A binder for this site has to cover oily, aromatic side chains while accommodating the charged ones beside them. Hiding a nonpolar surface from water usually pays, but burying a charge without a partner is costly. The target is a BRCT domain-containing protein from Rozella allomycis, and the binder is a helical miniprotein of 67 residues.

Target sequence: MARTAKFLVALCRGIPILNRKWLEDSAVMNSFQPYDSYYLKDSAAEKKYGFKLRESLKSANENLLFKNIVIYITEGVKPDANTLRTIIQAAGGRIVTELDANINSEEKLIIISCDDDQKIWHEINEMSGLPIHSAEFILTGVLRQKVEFENHILLNK

Starting binder: MTEEEKKKAILKLMDNVGVIISDDKEEGLTNEEIRLKLQDMFIRLLRKSFGNIDEEEVLKVFDRFLN

The predicted pose of the binder on its target:
């Protein structure tokens, strides 16, 4: 299983995620089949990333993972900011382009960067006083449906 | 059902379910060949379910539906 934007967005939206066999069988039967036996199962990915897909989909259906989470992403992050934006917005978060953007008292600012952007980390740390996380905060956080404030850290503060 | 109502129903279906291509390749097929095969199956299924459809419009959004 690839952690594509499409997959992660579908997960954040809590919609059914089906094996392609659903489409293949529906085509053979000339009728859209019930989803019941076609939900995606991927034990290898669940073990690799530490999540249960069915539990994560249930959580996403009941909660917006990134509600009240504001995310700043540095330029060199992969996948690119537009890709991450679609995932973040699907999970109820928002992106800011400046560290001094207005955030209210209920919101928490999260800074996402990468090793290629190390030259700006000192300035970011001085301006914000916040740790810097890798993109795994978003990618693995969505899989687990957890906001992992103390994980995926590139720079502590 | 009007043609516009069919289009909306099809797009709603495509927007409210995700379908995953396996990372494992079928014997001798690339992922793109598998996508085209599934695309053809889906278009045929839509024809059976809705009659004549706007295939070009469905194909424009197909990549969102099939991952």
């Amino acid at each position: 299983m690839a952690r594509t934007a499409k997959f992660l967005v579908a997960l954040c939206r809590g919609i059914p995620i089906l094996n392609r066999k659903w489409l293949e069988d529906s085509a053979v039967m000339n009728s859209f089949q019930p989803y019941d036996s076609y939900y995606l199962k991927d034990s290898a990915a669940e073990k690799k990333y530490g999540f249960k897909l069915r539990e994560s989909l249930k959580s996403a259906n009941e909660n917006l993972l990134f509600k009240n989470i504001v995310i700043y992403i540095t330029e060199g992050v992969k996948p690119d900011a537009n890709t991450l934006r679609t995932i973040i917005q699907a999970a109820g978060g928002r992106i800011v382009t400046e560290l001094d953007a207005n955030i209210n008292s209920e919101e928490k600012l999260i800074i996402i960067s990468c090793d290629d952007d190390q030259k700006i980390w000192h300035e970011i740390n001085e301006m914000s006083g916040l740790p810097i996380h890798s993109a795994e905060f978003i990618l693995t956080g969505v899989l687990r449906q957890k906001v992992e404030f103390e994980n995926h850290i590139l720079l502590n503060k | 059902m009007t043609e516009e109502e069919k289009k909306k129903a099809i797009l709603k279906l495509m927007d409210n379910v995700g379908v995953i291509i396996s990372d494992d390749k079928e014997e001798g097929l690339t992922n793109e060949e598998i996508r085209l095969k599934l695309q053809d199956m889906f278009i045929r299924l839509l024809r059976k379910s809705f009659g004549n459809i706007d295939e070009e419009e469905v194909l424009k959004v197909f990549d969102r539906f099939l991952n």

All structures here are generated by a model, and the effects on binding are computed from them rather than measured. Each candidate is compared with the baseline, the best design so far. Residues belong to the binder unless labelled as the target's.

## Candidate 1: L38K and D63E

What are L38K and D63E likely to do to binding?

Prediction: Likely diminish it greatly. In the baseline, L38 rests against target R20, L23 and E24, while the backbone of D63 hydrogen-bonds to target K6. The variant has no reliable bound structure. Lysine may suit that partly oily site poorly, but either change could be responsible. Neither is kept.

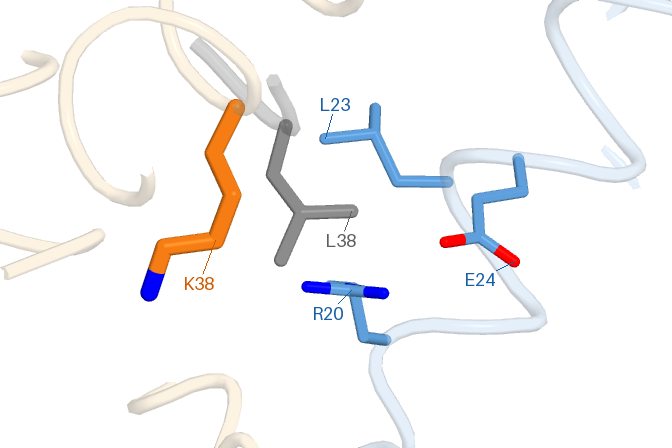
L38K beside target R20, L23 and E24, with the old side chain gray, the new one orange and target residues blue. Only one of the repeated predictions is pictured each time, with dashes for its possible hydrogen bonds; only those that persist from model to model count as bonds in the text.

## Candidate 2: D15E and L46P

How do D15E and L46P affect complex formation?

Prediction: It is strongly disfavoured, and both are dropped. D15 forms a salt bridge with target R13, and L46 touches target F32. The model cannot place the variant with confidence, perhaps because proline disrupts the binder's second helix.

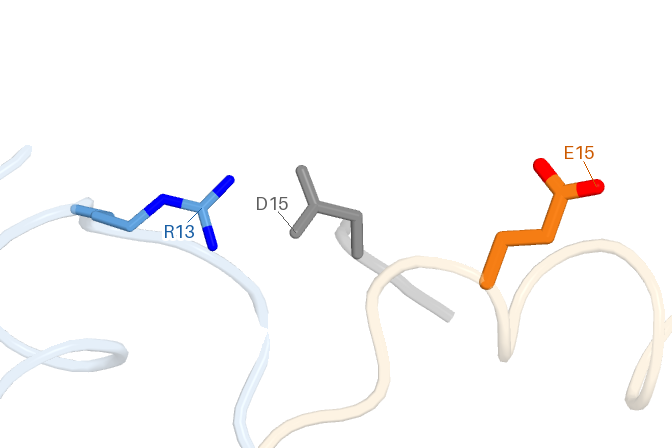
D15E near target R13, with the variant laid onto the baseline pose.

## Candidate 3: D23E and R64W

What do D23E and R64W do to recognition of the target?

Prediction: Recognition suffers, so the baseline stands. D23 hydrogen-bonds to the backbone of target M1, whereas the longer E23 lies against target L40 in a shifted pose. Position 64 only grazes target K6 either way, hinting that position 23 matters more.

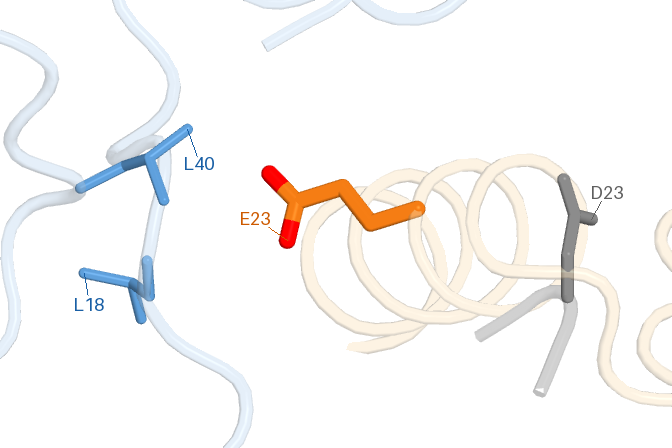
D23E near target L18 and L40, with the old binder laid onto the new pose.

## Candidate 4: E26I and R35N

Do E26I and R35N favour binding or disfavour it?

Prediction: They strongly disfavour it and are discarded. R35N removes a positive charge near target K6, but E26I removes the acid paired with target R20. No convincing complex emerges, possibly because losing that salt bridge outweighs any relief from repulsion.

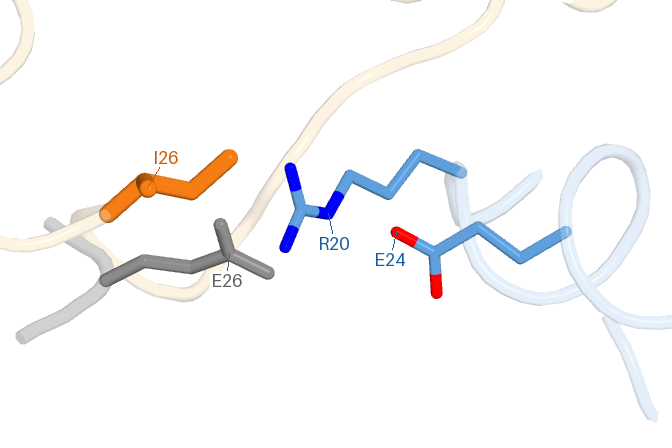
E26I beside target R20 and E24.

## Candidate 5: D23Y and N67Y

Is the variant with D23Y and N67Y expected to keep, gain or lose binding?

Prediction: Likely to keep it. The pose shifts, and Y23 spreads over target M1, A2, F7 and L40, hydrogen-bonding to the target's A2 backbone. Y67 gives up the asparagine's contacts with target T4, K6 and F7. Gain and loss may cancel, and the baseline stays.

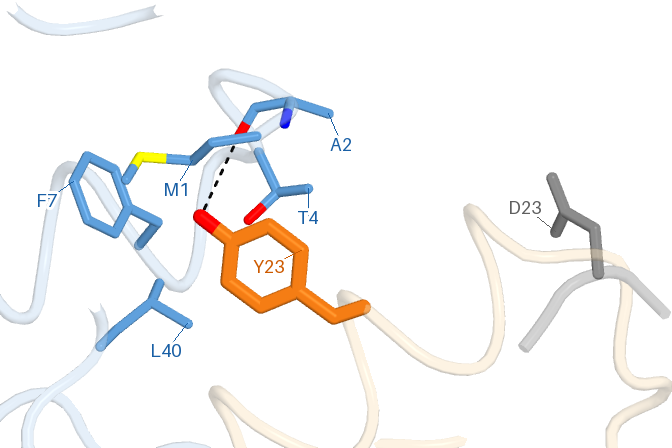
D23Y among target M1, A2, T4, F7 and L40, with the old binder laid onto the new pose.

## Candidate 6: K48R and L66K

Which way does binding move with K48R and L66K?

Prediction: Sharply downward, with no dependable pose, so neither is retained. K48 touches target N30, and L66 merely brushes target K6. These modest contacts do not explain so large a loss.

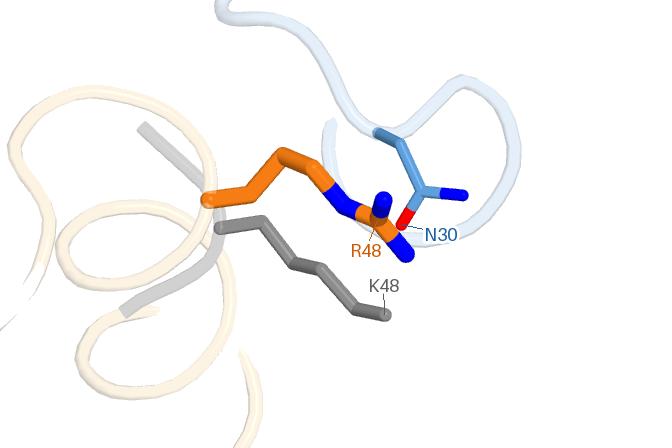
K48R beside target N30.

## Candidate 7: I20E and R35S

What are I20E and R35S likely to do to binding?

Prediction: Likely nothing much, and the baseline remains. E20 loses the isoleucine's contact with target I17 but preserves the backbone hydrogen bonds to target L18 and R20, which may explain the tolerance. R35S removes a like charge near target K6 without adding a lasting contact.

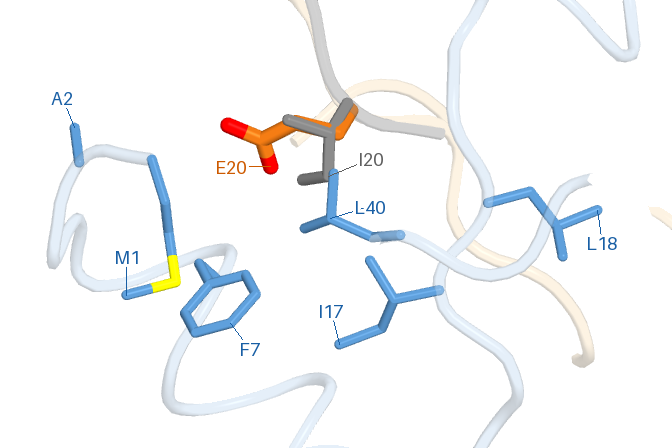
I20E with target residues including I17, L18 and L40.

## Candidate 8: D23S and F42Y

How does complex formation fare with D23S and F42Y?

Prediction: It is heavily disfavoured, and both are rejected. S23 loses the aspartate's hold on target M1. Y42 still meets target L23 and F32, but brings a hydroxyl into nonpolar surroundings. Either could contribute to the loss.

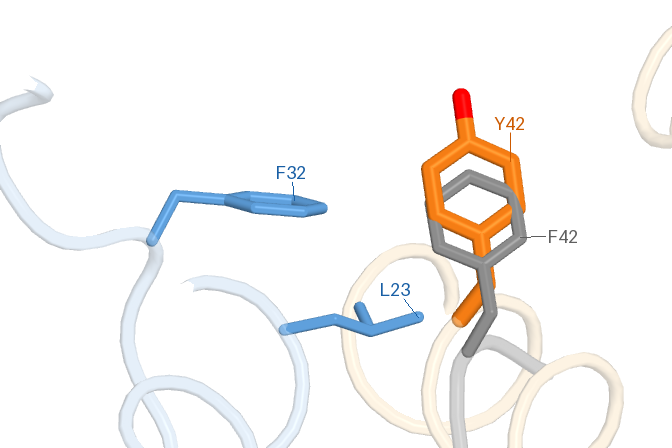
F42Y against target L23 and F32.

## Candidate 9: E26H and L45F

How well does the binder recognise the target with E26H and L45F?

Prediction: Recognition suffers badly, leaving no trustworthy pose and the baseline unchanged. Histidine may not replace E26's salt bridge to target R20, while phenylalanine may crowd the space L45 fills among target S26, N30, S31 and F32.

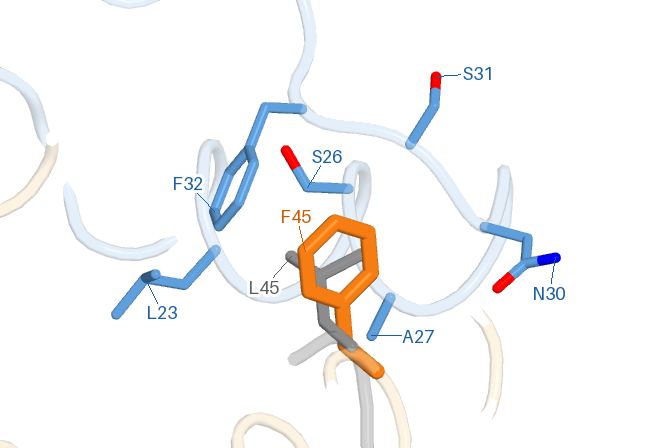
L45F with target residues including S26, N30, S31 and F32.

## Candidate 10: V19D and D23M

Do V19D and D23M favour binding or disfavour it?

Prediction: They disfavour it and are set aside. As the pose shifts, position 19 leaves target R20 and W22 for a salt bridge with target K6. Position 23 trades target M1 for target I17 and L40. The new contacts apparently fail to repay those lost.

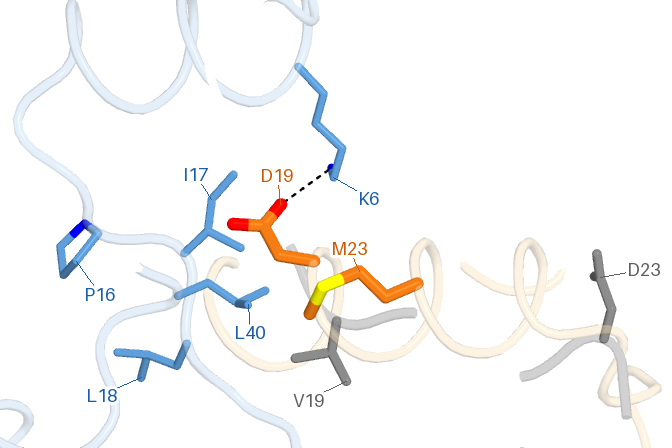
V19D and D23M near target K6, I17 and L40, with the old binder laid onto the new pose.

## Candidate 11: N16I and D24T

Should the variant with N16I and D24T keep, gain or lose binding?

Prediction: Likely to gain a great deal. N16 only skims target I15 and P16, but in a shifted pose I16 nestles against target P16, L18, W22 and Y35. T24 also hydrogen-bonds to target R20, where D24 has no steady partner. Covering the hydrophobic patch plausibly helps, though both changes may contribute. This becomes the baseline.

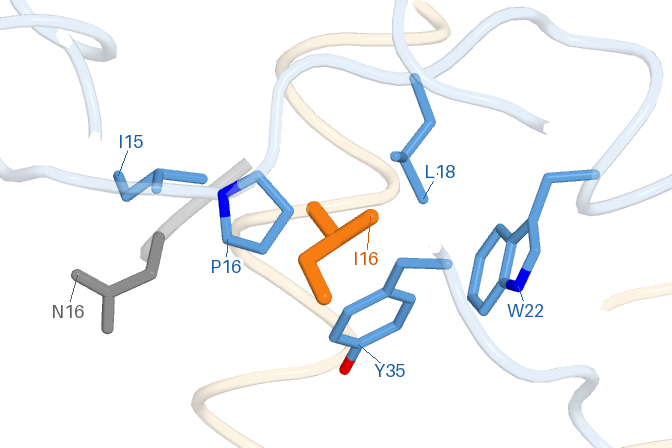
N16I among target I15, P16, L18, W22 and Y35, with the old binder laid onto the new pose.

## Candidate 12: I16A and L59Q

In which direction do I16A and L59Q move binding?

Prediction: Downward, so neither is kept. Alanine scarcely reaches the patch that I16 covers and loses target W22 and Y35. Position 59 has no steady target contact either way. Lost packing is the likelier cause, although L59Q could affect the binder's fold.

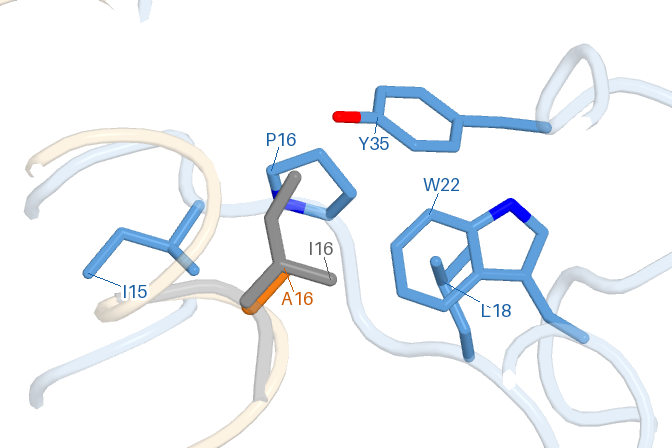
I16A facing target I15, P16, L18, W22 and Y35.

## Candidate 13: L38Y and F65Y

What are L38Y and F65Y likely to do to binding?

Prediction: Likely enhance it. Y38 retains the leucine's packing against target R20 and L23 and adds hydrogen bonds to target R20 and E24. A ring with a polar tip seems suited to this mixed surface. Y65 also settles against target K6, which F65 only grazes. Although T24 loses its hydrogen bond, the pair joins the baseline.

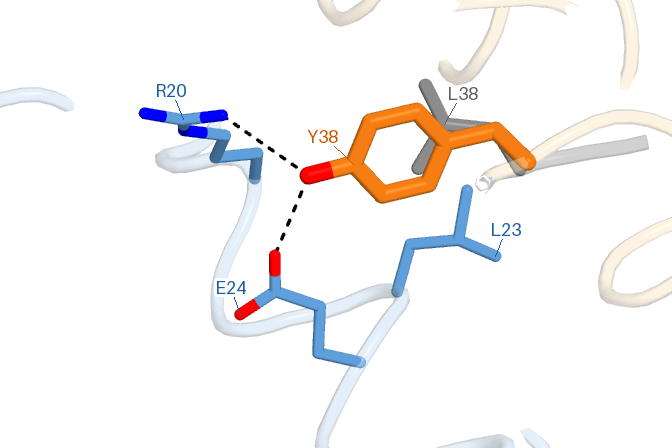
L38Y against target R20, L23 and E24.

## Candidate 14: L13Y and E26Q

What happens to complex formation with L13Y and E26Q?

Prediction: It is essentially unaffected, and the baseline holds. Y13 covers target W22 and F32 as leucine does. In this baseline, E26 lies against target A2 and T4 instead of pairing with target R20, so its charge may be dispensable. Q26 still touches target A2.

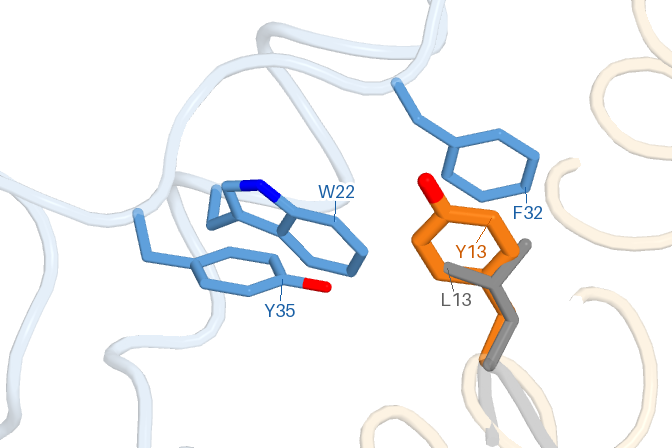
L13Y beside target W22, F32 and Y35.

## Candidate 15: L11Q and L29E

How do L11Q and L29E affect recognition?

Prediction: It looks essentially the same, so neither is adopted. Position 11 makes no lasting target contact. E29 gains a salt bridge to target R20 while D15 loses its own to target R13, perhaps an even trade.

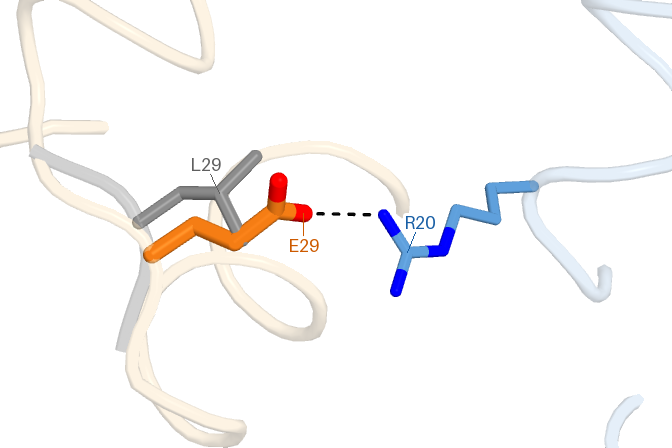
L29E beside target R20.

## Candidate 16: I16L and L45V

Do I16L and L45V favour binding or disfavour it?

Prediction: They disfavour it and are dropped. L16 keeps target P16, L18 and Y35 but misses target W22, suggesting that shape matters even at equal size. The shorter V45 loses target S26 and N30, so this pair alone cannot settle the cause.

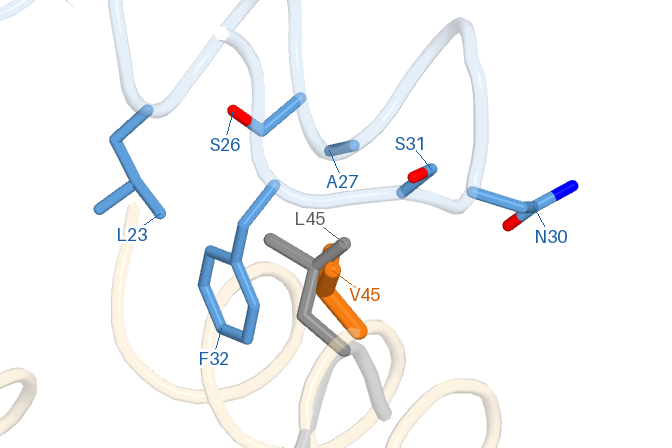
L45V with target residues including S26, A27, N30 and F32.

## Candidate 17: M41V and L45V

Is the variant with M41V and L45V expected to keep, gain or lose binding?

Prediction: Likely to keep it, leaving the baseline in place. Both valines reach less of the target, but V41 retains target A27 and V45 retains target S31 and F32. R44 adds a possibly compensating hydrogen bond to the target's A27 backbone. Tolerance of L45V here points toward I16L as the previous candidate's problem.

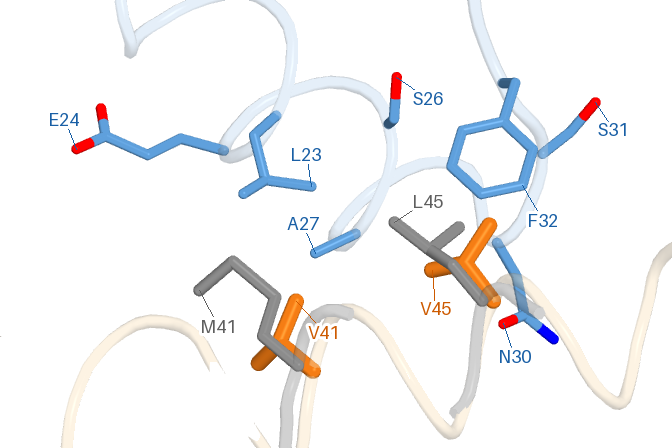
M41V and L45V with target residues including L23, A27, S31 and F32.

## Candidate 18: I20R and L46R

Which way does binding go with I20R and L46R?

Prediction: Steeply downward, with no credible bound arrangement, and neither is kept. I20 lies against target L18, R20 and W22, and L46 against target F32. Arginines probably bring too much charge and bulk to these largely nonpolar contacts, and target R20 may repel the nearer one.

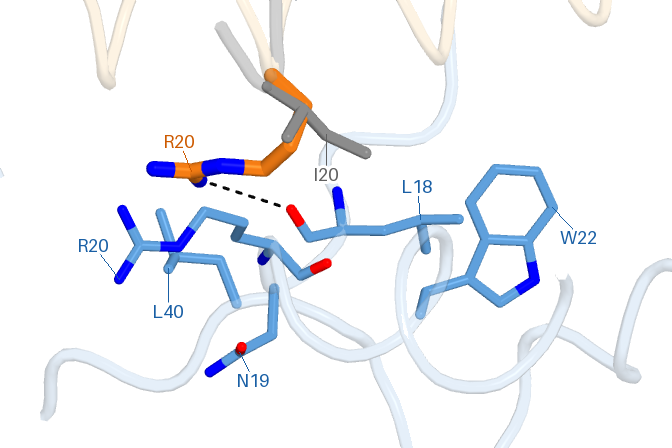
I20R near target L18, N19, R20, W22 and L40.

## What the predictions favour

The best design is candidate 13, carrying N16I, D24T, L38Y and F65Y. It has a confidently modelled interface and is predicted to bind far better than the start.

Final binder: MTEEEKKKAILKLMDIVGVIISDTKEEGLTNEEIRLKYQDMFIRLLRKSFGNIDEEEVLKVFDRYLN

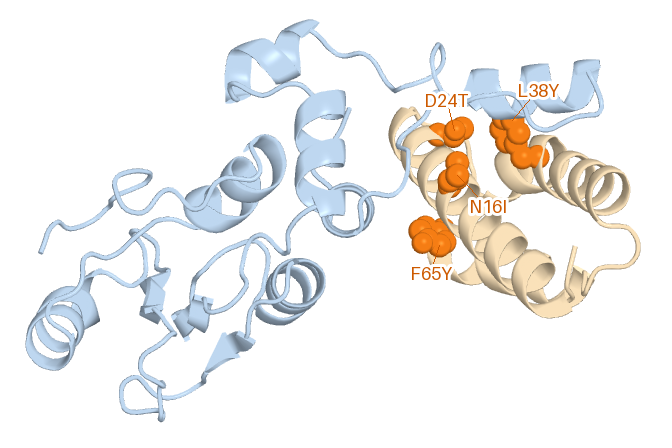
The final complex, with the target pale blue, the binder pale orange and the side chains changed from the start as orange spheres.

The predictions favour a hydrophobic centre with polar partners at its edge. On the first helix, isoleucine at position 16 appears to fit target P16, L18, W22 and Y35 better than asparagine, alanine or leucine, while L13, V17, V19 and I20 extend the nonpolar cover. On the second, F42, L45 and L46 gather around target F32. There is some latitude: tyrosine at 13 is tolerated, as are valines at 41 and 45.

At the edge, the favoured design uses tyrosine at 38 to both pack and hydrogen-bond with target R20 and E24, supported by T24 against target R20 and Y65 against target K6. A new salt bridge does not by itself promise a predicted gain.

The predictions disfavour variants with positive charge at 20, 38 or 46, proline at 46, tyrosine at 42 or phenylalanine at 45. Each of these comes with a second change, so they are cautions rather than separately established rules.